Side-chain changes in a minibinder against the helicase PriA

The target is the replication restart DNA helicase PriA from Xanthomonadaceae, possibly a single domain of it: MDAPQRHIDDGRGLWRYAGLIEVRCPRCAQPGQVRAPSGQDGEVRFACTGCGLSAATVSCCGLHAAQRDWYGPVRLYGRRPCGYCGHQWLGVDRIYDGKPARTPQRLSVRCRVCARDSEVEVQTTPHRGHEPRDPHLGLPLRLLEPTRHGLLWAYNAQHLDELRRYVAATQRERLRSAGNASMISRLPAWMKLARHRTAMLKALDRLDARLRADDGAEAATATPARTPAHGRVRADARPRGGATRRRRG

The starting design is a 65-residue minibinder: MKEFLRKLDDFLERFLPYDYVDSEEEMDELFEYFMGRAFPKVKDPELRREYRREFEKEVRRWQRR

The predicted pose of the binder on its target:
């Protein structure tokens, strides 16, 4: 059992794990999956078996897609000169924590110099919030575990297994052809520290057990999940790999 | 080209907040993934070549952010 374990980072990026995302329904918190069709360029879909919520990516009109198919945080951004004095730039830069009921195309902004309001055109884009989300629709991740060092998360069982193999390994190597940017190489430092190995393996084991337990419980009871609202939105300007540092906003 | 860049920006915001692409093989594979999602009907080799150049330029710009 104690033979040396070796992990070789072959340069795989995180996006390669995005073919299946374990998620929770944003309305009822039931576990579910977002599947990207293999070899097909169609819509990516989600259907909640608990409450019937249905969502799919919108394949046309990229700018409008985020307004209609993104469940994660969004950023409203726009700038213009004051419509009356022209002296000041007026700006909107707002973050909404989830899918807004309505997405404004213009917002009124008061000029600090002339005290008059001007309409500022805004655009809506997906925004990376404090928690990682499914990349297709922005749904909450099922495999997400807060630790005292940051958020530990994975898209699916395959991704989780790769993290486990890395953390457990006593030798950690990177192929020269992998470059500096693989999913593994971009993990936060606190996840890579040898002194954190035991705590990280325990957290990864909890995530794996959660995945297996939910499958059994869901089959046995079909009871709606309680609430996913225990997750807190935290500031995180630049997420790293399958684990994210927590930041205080 | 404006539509291409809009769809690419949306794609990058969704998929690459935690990613970094360094090898040509990874870049080629990501490009084909993006094109299959955003422009599945574009088959013209000249247009695809132009899009591939712009794609890599924007991914590298994104990664410097």
């Amino acid at each position: 059992m104690d033979a040396p374990q070796r992990h070789i980072d072959d340069g795989r990026g995180l996006w390669r794990y995005a073919g299946l995302i374990e998620v929770r329904c944003p309305r009822c918190a039931q576990p579910g999956q977002v599947r990207a069709p293999s070899g097909q360029d169609g819509e990516v879909r989600f259907a909640c078996t608990g409450c019937g919520l249905s969502a799919a990516t919108v394949s046309c009109c990229g700018l409008h897609a985020a307004q209609r198919d993104w469940y994660g945080p969004v950023r409203l951004y726009g700038r213009r000169p004051c419509g009356y004095c022209g002296h000041q730039w007026l700006g909107v830069d707002r973050i909404y924590d989830g899918k807004p009921a309505r997405t404004p195309q213009r917002l009124s902004v008061r000029c600090r110099v002339c005290a008059r309001d001007s309409e500022v055109e805004v655009q809506t884009t997906p925004h990376r919030g404090h928690e990682p989300r499914d990349p297709h629709l922005g749904l909450p991740l099922r495999l997400l575990e807060p630790t005292r060092h940051g958020l530990l998360w994975a898209y699916n069982a395959q991704h989780l297994d790769e993290l486990r193999r890395y953390v457990a390994a006593t030798q950690r190597e990177r192929l020269r052809s992998a470059g500096n940017a693989s999913m593994i190489s971009r993990l936060p430092a606190w996840m890579k520290l040898a002194r954190h190995r035991t705590a990280m393996l325990k957290a990864l084991d909890r995530l794996d057990a959660r995945l297996r337990a939910d499958d059994g419980a869901e089959a046995a009871t079909a009871t709606p999940a309680r609430t996913p609202a225990h997750g807190r939105v935290r500031a995180d300007a630049r997420p790293r790999g399958g684990a994210t540092r927590r930041r205080r906003g | 080209m404006k539509e291409f860049l809009r769809k690419l920006d949306d794609f990058l915001e969704r998929f690459l907040p935690y990613d970094y692409v360094d090898s040509e093989e990874e870049m080629d594979e990501l490009f084909e993934y993006f094109m299959g999602r955003a422009f599945p009907k574009v088959k013209d080799p000249e247009l695809r070549r132009e899009y591939r150049r712009e794609f890599e330029k924007e991914v590298r710009r994104w990664q410097r952010r």

All structures and effects on binding described here are computed predictions, not laboratory measurements.

The first mutant, A38R, is computed to be strongly unfavorable relative to its parent, the starting design. Ala38, in binder helix 2, only grazes target Ser59, and with arginine the binder can no longer be placed reliably. A long, charged side chain may be hard to accommodate here, though so faint a contact explains little.

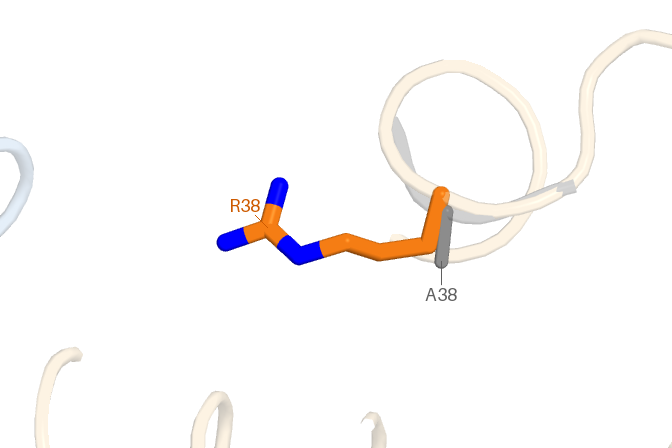
A38R laid onto the parent's pose, with the old side chain gray and the new one orange; target residues, blue in the close-ups, are too distant to appear here. Only one of the repeated predictions is pictured each time, with dashes for its possible hydrogen bonds; the description keeps to bonds found in a majority of the models.

D10Q is also computed to be highly unfavorable. Asp10 in binder helix 1 rests against target Pro126, whereas the glutamine mutant has no dependable pose. The shorter side chain or its negative charge may matter, but the proline contact does not account for so large a loss.

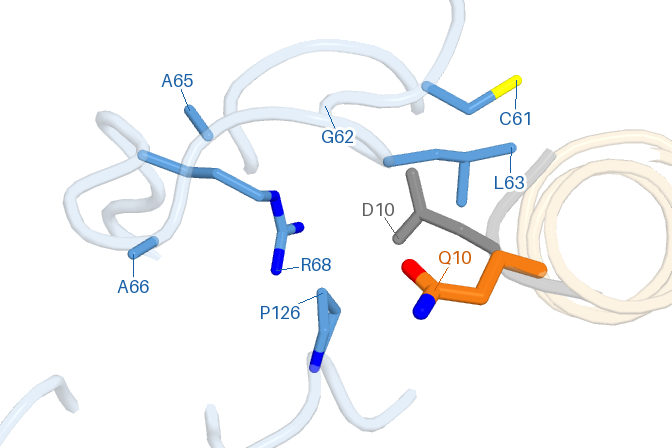
D10Q with nearby target residues, including Leu63, Ala66, Arg68 and Pro126.

For Y20P, the computed effect is strongly unfavorable. Tyr20, in the loop after binder helix 1, lies against target Ala181 and Arg186. Proline removes the aromatic ring and restricts the backbone, and either change could explain why the mutant's placement is uncertain.

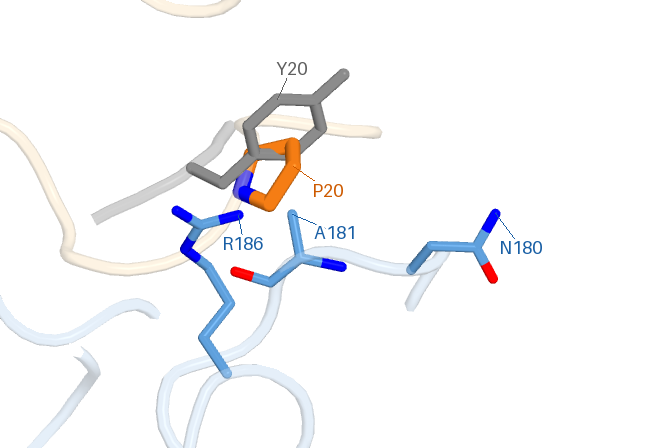
Y20P laid onto the parent's pose, beside target Asn180, Ala181 and Arg186.

The double mutant R14E/E29L is computed to be very unfavorable. Binder Arg14, in helix 1, forms a salt bridge with target Asp69, hydrogen-bonds to the backbone of His136, and touches Trp70, Pro126 and Pro135. Binder Glu29, in helix 2, meets target Trp15 and pairs with Arg16. The mutant has no credible pose. Glutamate would probably repel target Asp69, and leucine cannot form a salt bridge, but their effects cannot be separated.

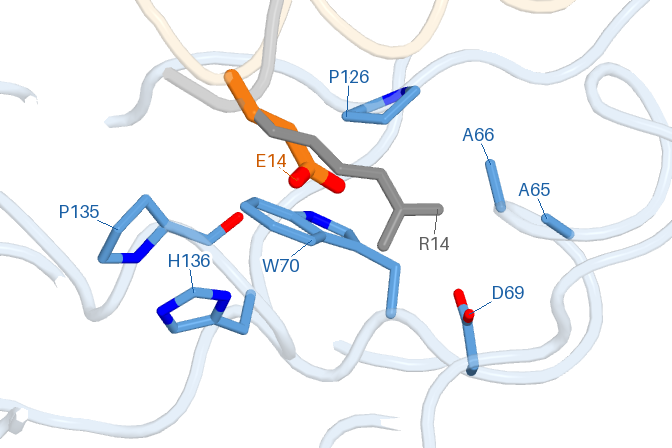
R14E laid onto the parent's pose, among target residues including Asp69, Trp70, Pro135 and His136.

R37H carries a large, unfavorable computed effect. Arg37 reaches from binder helix 2 to hydrogen-bond with target His136. Histidine is shorter and mostly uncharged, so it may fail to span that gap, although the mutant complex is too uncertain to show this.

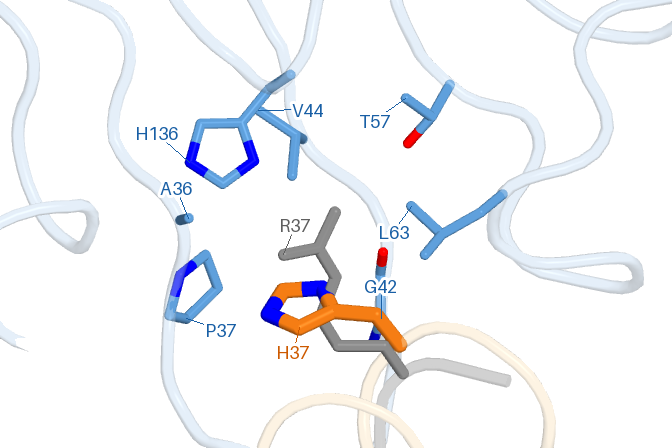
R37H with target residues including Gly42, Val44, Thr57 and His136.

Together, R14K/L30S are computed to be strongly unfavorable. In the parent, binder Arg14 links target Asp69 to the His136 backbone, while Leu30 in binder helix 2 leans on target Trp15. No clear binding arrangement survives. Lysine keeps the charge but lacks arginine's flat, hydrogen-bonding guanidinium group, and serine gives up hydrophobic surface, so either mutation could be responsible.

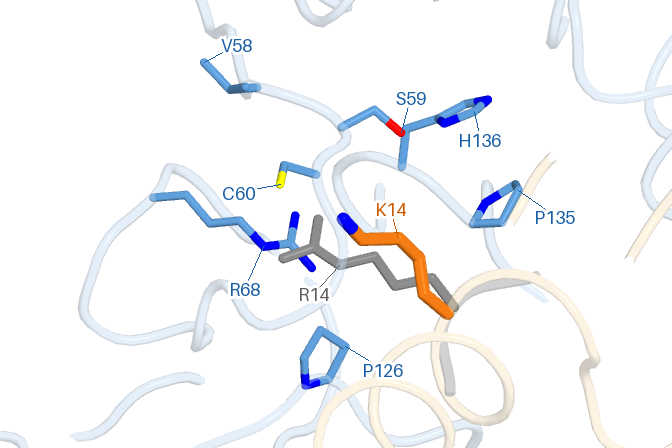
R14K with target residues including Arg68, Pro126, Pro135 and His136.

E13D/L30F is likewise computed to be unfavorable by a wide margin. Glu13 in binder helix 1 normally touches target Pro126, and binder Leu30 touches target Trp15. The mutations shorten the first side chain and enlarge the second, leaving the pose unresolved. This mutant alone cannot show which change does the damage.

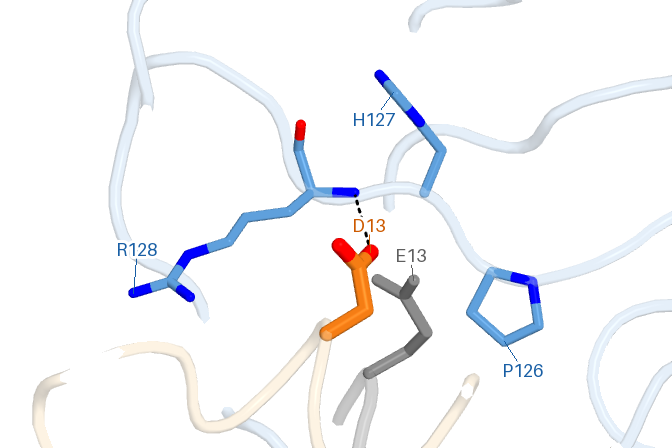
E13D beside target Pro126, His127 and Arg128.

The computed outcome of E26S is unfavorable. Glu26, in binder helix 2, lies against target Trp15, hydrogen-bonds to it and forms a salt bridge with Arg16. Serine is probably too short to engage the tryptophan in the same way, and the mutant cannot be positioned with confidence.

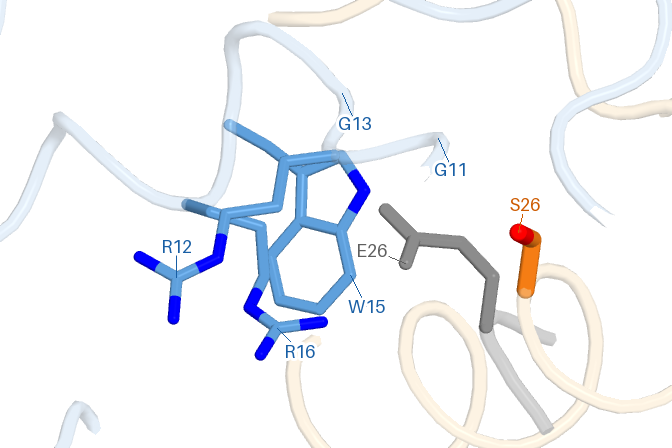
E26S with target Gly11, Arg12, Gly13, Trp15 and Arg16.

Y18A is computed to be unfavorable as well. At the end of binder helix 1, Tyr18 contacts target Leu14, Arg128, Pro132 and Trp153. With alanine the pose becomes doubtful, plausibly because a methyl group cannot reach this patch.

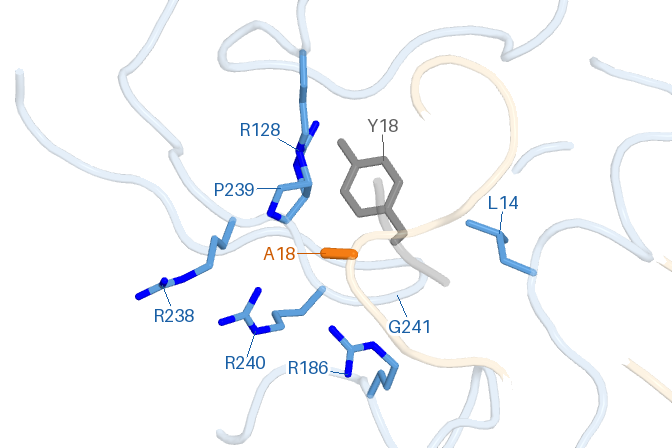
Y18A laid onto the parent's pose, near target residues including Leu14, Arg128 and Pro239.

E29I, too, is computed to be unfavorable. Binder Glu29 offers both a contact with target Trp15 and a charge complementary to Arg16. Isoleucine could supply only the former, and its branched side chain suits a helix less well. The mutant lacks a reliable pose, as did the one containing E29L, which suggests that hydrophobic surface is no substitute for glutamate here.

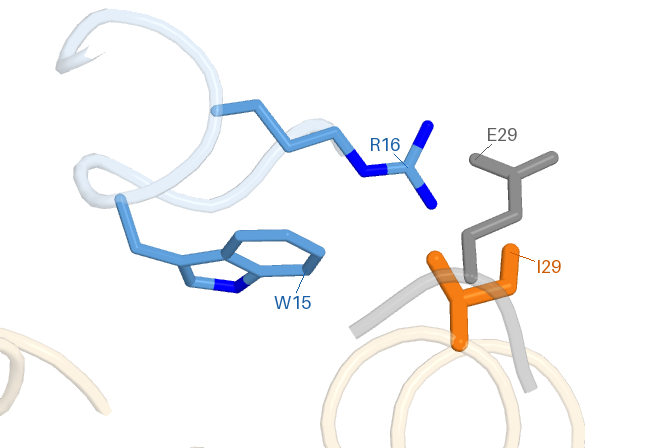
E29I beside target Trp15 and Arg16.

L30F on its own is computed to be strongly favorable, and this mutant becomes the parent. Like leucine, binder Phe30 sits against target Trp15, but its ring probably offers the indole a broader surface. Binder Phe15 and Asp19 now also press against that tryptophan, and binder Arg37 gains contact with target Gly42, while binder Phe15 loses contact with target His136. The interface appears to close more fully around the tryptophan. The result also points to E13D as the damaging change in E13D/L30F, at least alongside phenylalanine.

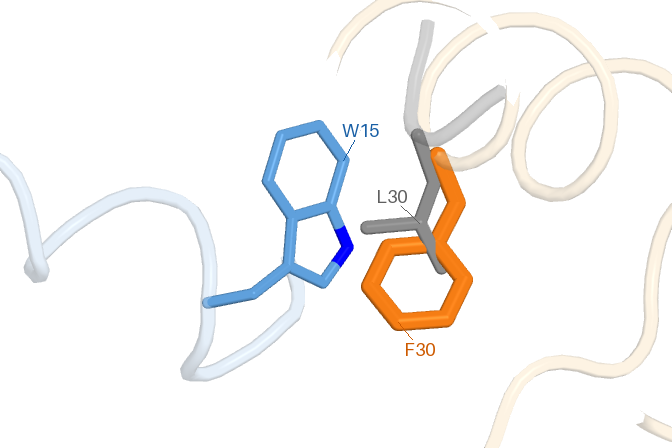
L30F beside target Trp15.

In this new parent, Y20R is computed to be highly unfavorable. Binder Tyr20 contacts target Ala181 and Arg186, so arginine would bring positive charges together, and no trustworthy pose emerges. Since proline also fares badly, loss of the tyrosine ring is the simplest shared explanation.

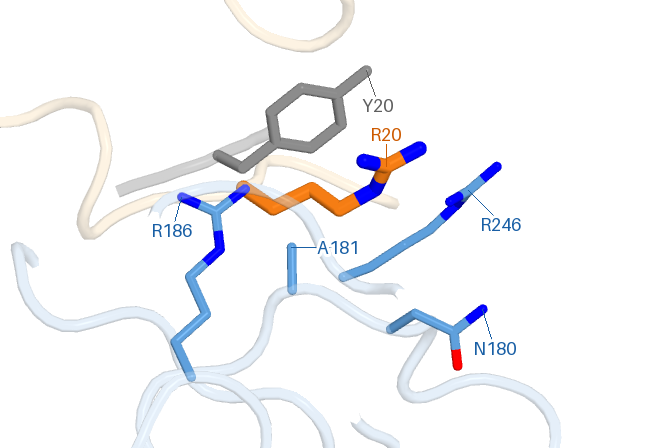
Y20R with target Asn180, Ala181, Arg186 and Arg246.

W62F is computed to be favorable and is carried forward. Neither tryptophan nor phenylalanine at this position in binder helix 3 makes a lasting contact with the target, and elsewhere the salt bridge from binder Glu26 to target Arg16 is lost. The contacts do not explain the gain, which might arise within the binder's own fold.

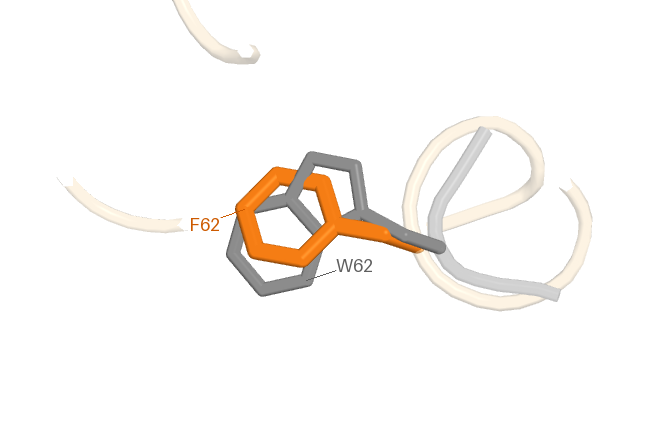
W62F, with no target residue near enough to be drawn.

The pair R6A/D9M has a favorable computed effect and joins L30F and W62F in the parent. Both positions are in binder helix 1. Binder Arg6 hydrogen-bonds to the backbone of target Gly62 and touches Leu63, whereas alanine simply rests against Gly62. Binder Asp9 brushes target Thr125, and methionine makes a similarly faint contact with target Leu63. Both new residues suit a helix, which may help, but neither can be credited separately.

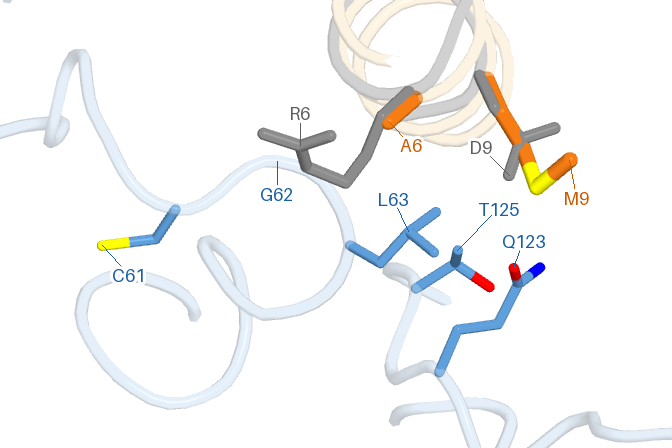
R6A/D9M with target Cys61, Gly62, Leu63, Gln123 and Thr125.

D19L/Y20Q is computed to be very unfavorable. In the binder loop, Asp19 lies against target Leu14 and Trp15 and hydrogen-bonds to their backbone, while binder Tyr20 meets target Arg186. Leucine's side chain cannot accept hydrogen bonds and glutamine has no aromatic face, so either loss might explain the ill-defined pose.

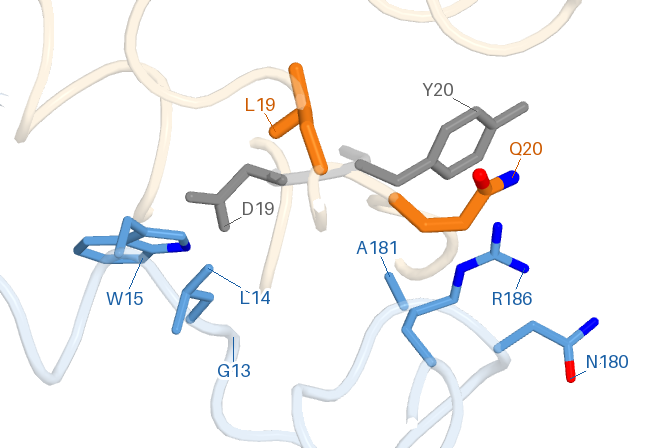
D19L/Y20Q with target Gly13, Leu14, Trp15, Asn180, Ala181 and Arg186.

Y18E is computed to be roughly neutral, and the parent is retained. Binder Tyr18 here touches target Arg128, Pro132, Trp153 and Pro239, of which glutamate keeps only Trp153. Taken with Y18A in the earlier background, this suggests that the position needs enough length to reach the target, though not necessarily a ring.

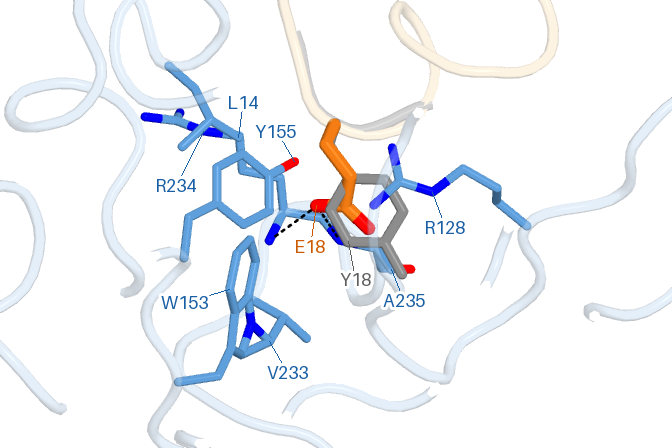
Y18E with target residues including Leu14, Arg128, Trp153 and Tyr155.

For D19M, the computed result is strongly unfavorable. Methionine still touches target Trp15, but loses the aspartate's contact with Leu14 and its hydrogen bonds to the target backbone. The binder shifts: its Phe11 and Arg37 meet target Cys61 and Cys60, respectively, while its Ala6, Lys7 and Glu13 lose their interactions with target Gly62, Ser59 and Thr125. The hydrogen bonds of binder Asp19 therefore seem to hold the wider interface in register.

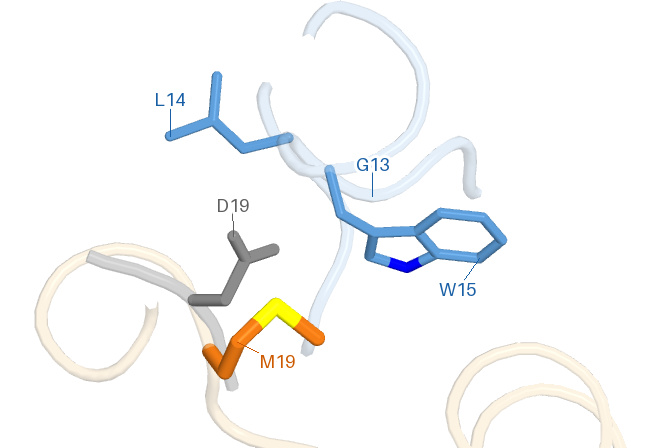
D19M beside target Gly13, Leu14 and Trp15.

M9H is computed to be essentially neutral and is not adopted. Binder Met9 only skims target Leu63, and histidine makes no persistent contact, as would be expected for a tolerant position at the rim of the interface.

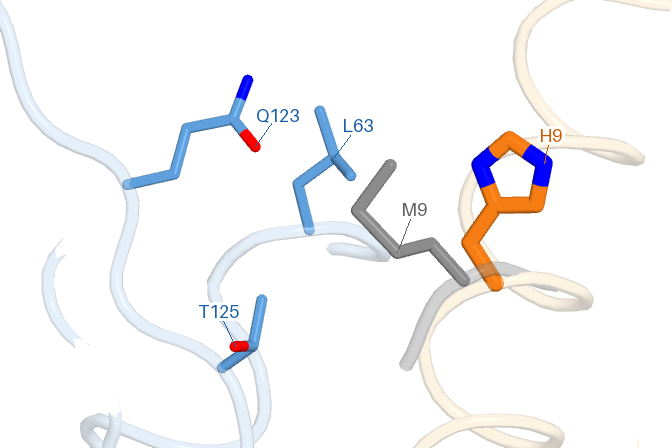
M9H with target Leu63, Gln123 and Thr125.

The best design overall is R6A/D9M/L30F/W62F, which is computed to be far more favorable than the starting design and has a confidently predicted interface.

Its sequence is: MKEFLAKLMDFLERFLPYDYVDSEEEMDEFFEYFMGRAFPKVKDPELRREYRREFEKEVRRFQRR

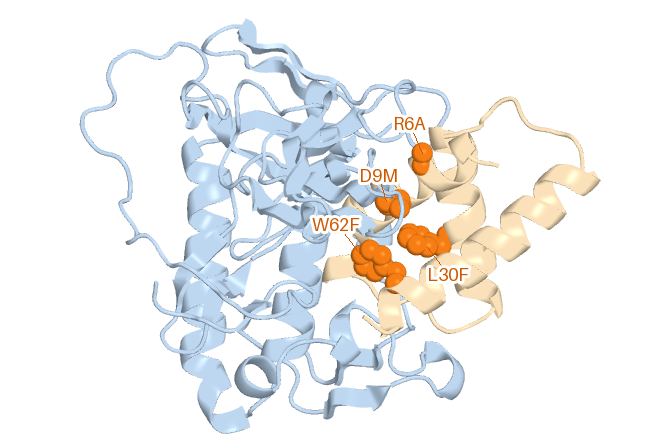
The whole final complex, with the target pale blue, the binder pale orange and the side chains changed by R6A/D9M/L30F/W62F as orange spheres.

The predictions favor a binder that surrounds target Trp15, here with binder Phe15, Asp19, Glu26, Glu29, Phe30 and Tyr33. Phenylalanine at binder position 30 gives the largest computed gain, but the polar members of this group appear to matter too. Position 19 favors a short hydrogen-bond acceptor facing the target backbone, position 26 a glutamate able to reach the tryptophan, and position 29 an acid paired with target Arg16.

Beyond this cluster, the predictions favor binder Tyr20 against target Arg186 and binder Arg37 hydrogen-bonded to target His136. Binder Arg14, paired with target Asp69, and binder Glu13, against target Thr125 and Pro126, also seem worth keeping, although both are changed only in double mutants. Binder position 18 accepts tyrosine or glutamate, each reaching target Trp153, and position 9 accepts methionine or histidine. The R6A/D9M pair and W62F improve predicted binding for reasons the contacts leave open.

The changes to avoid, on this computed evidence, are hydrophobic replacements for binder Asp19 or Glu29, shorter side chains at positions 13, 26 and 37, alanine at 18, and loss of the ring at 20. Glutamine at 10 and arginine at 38 are also strongly disfavored, a reminder that a position with little visible contact is not necessarily free to change.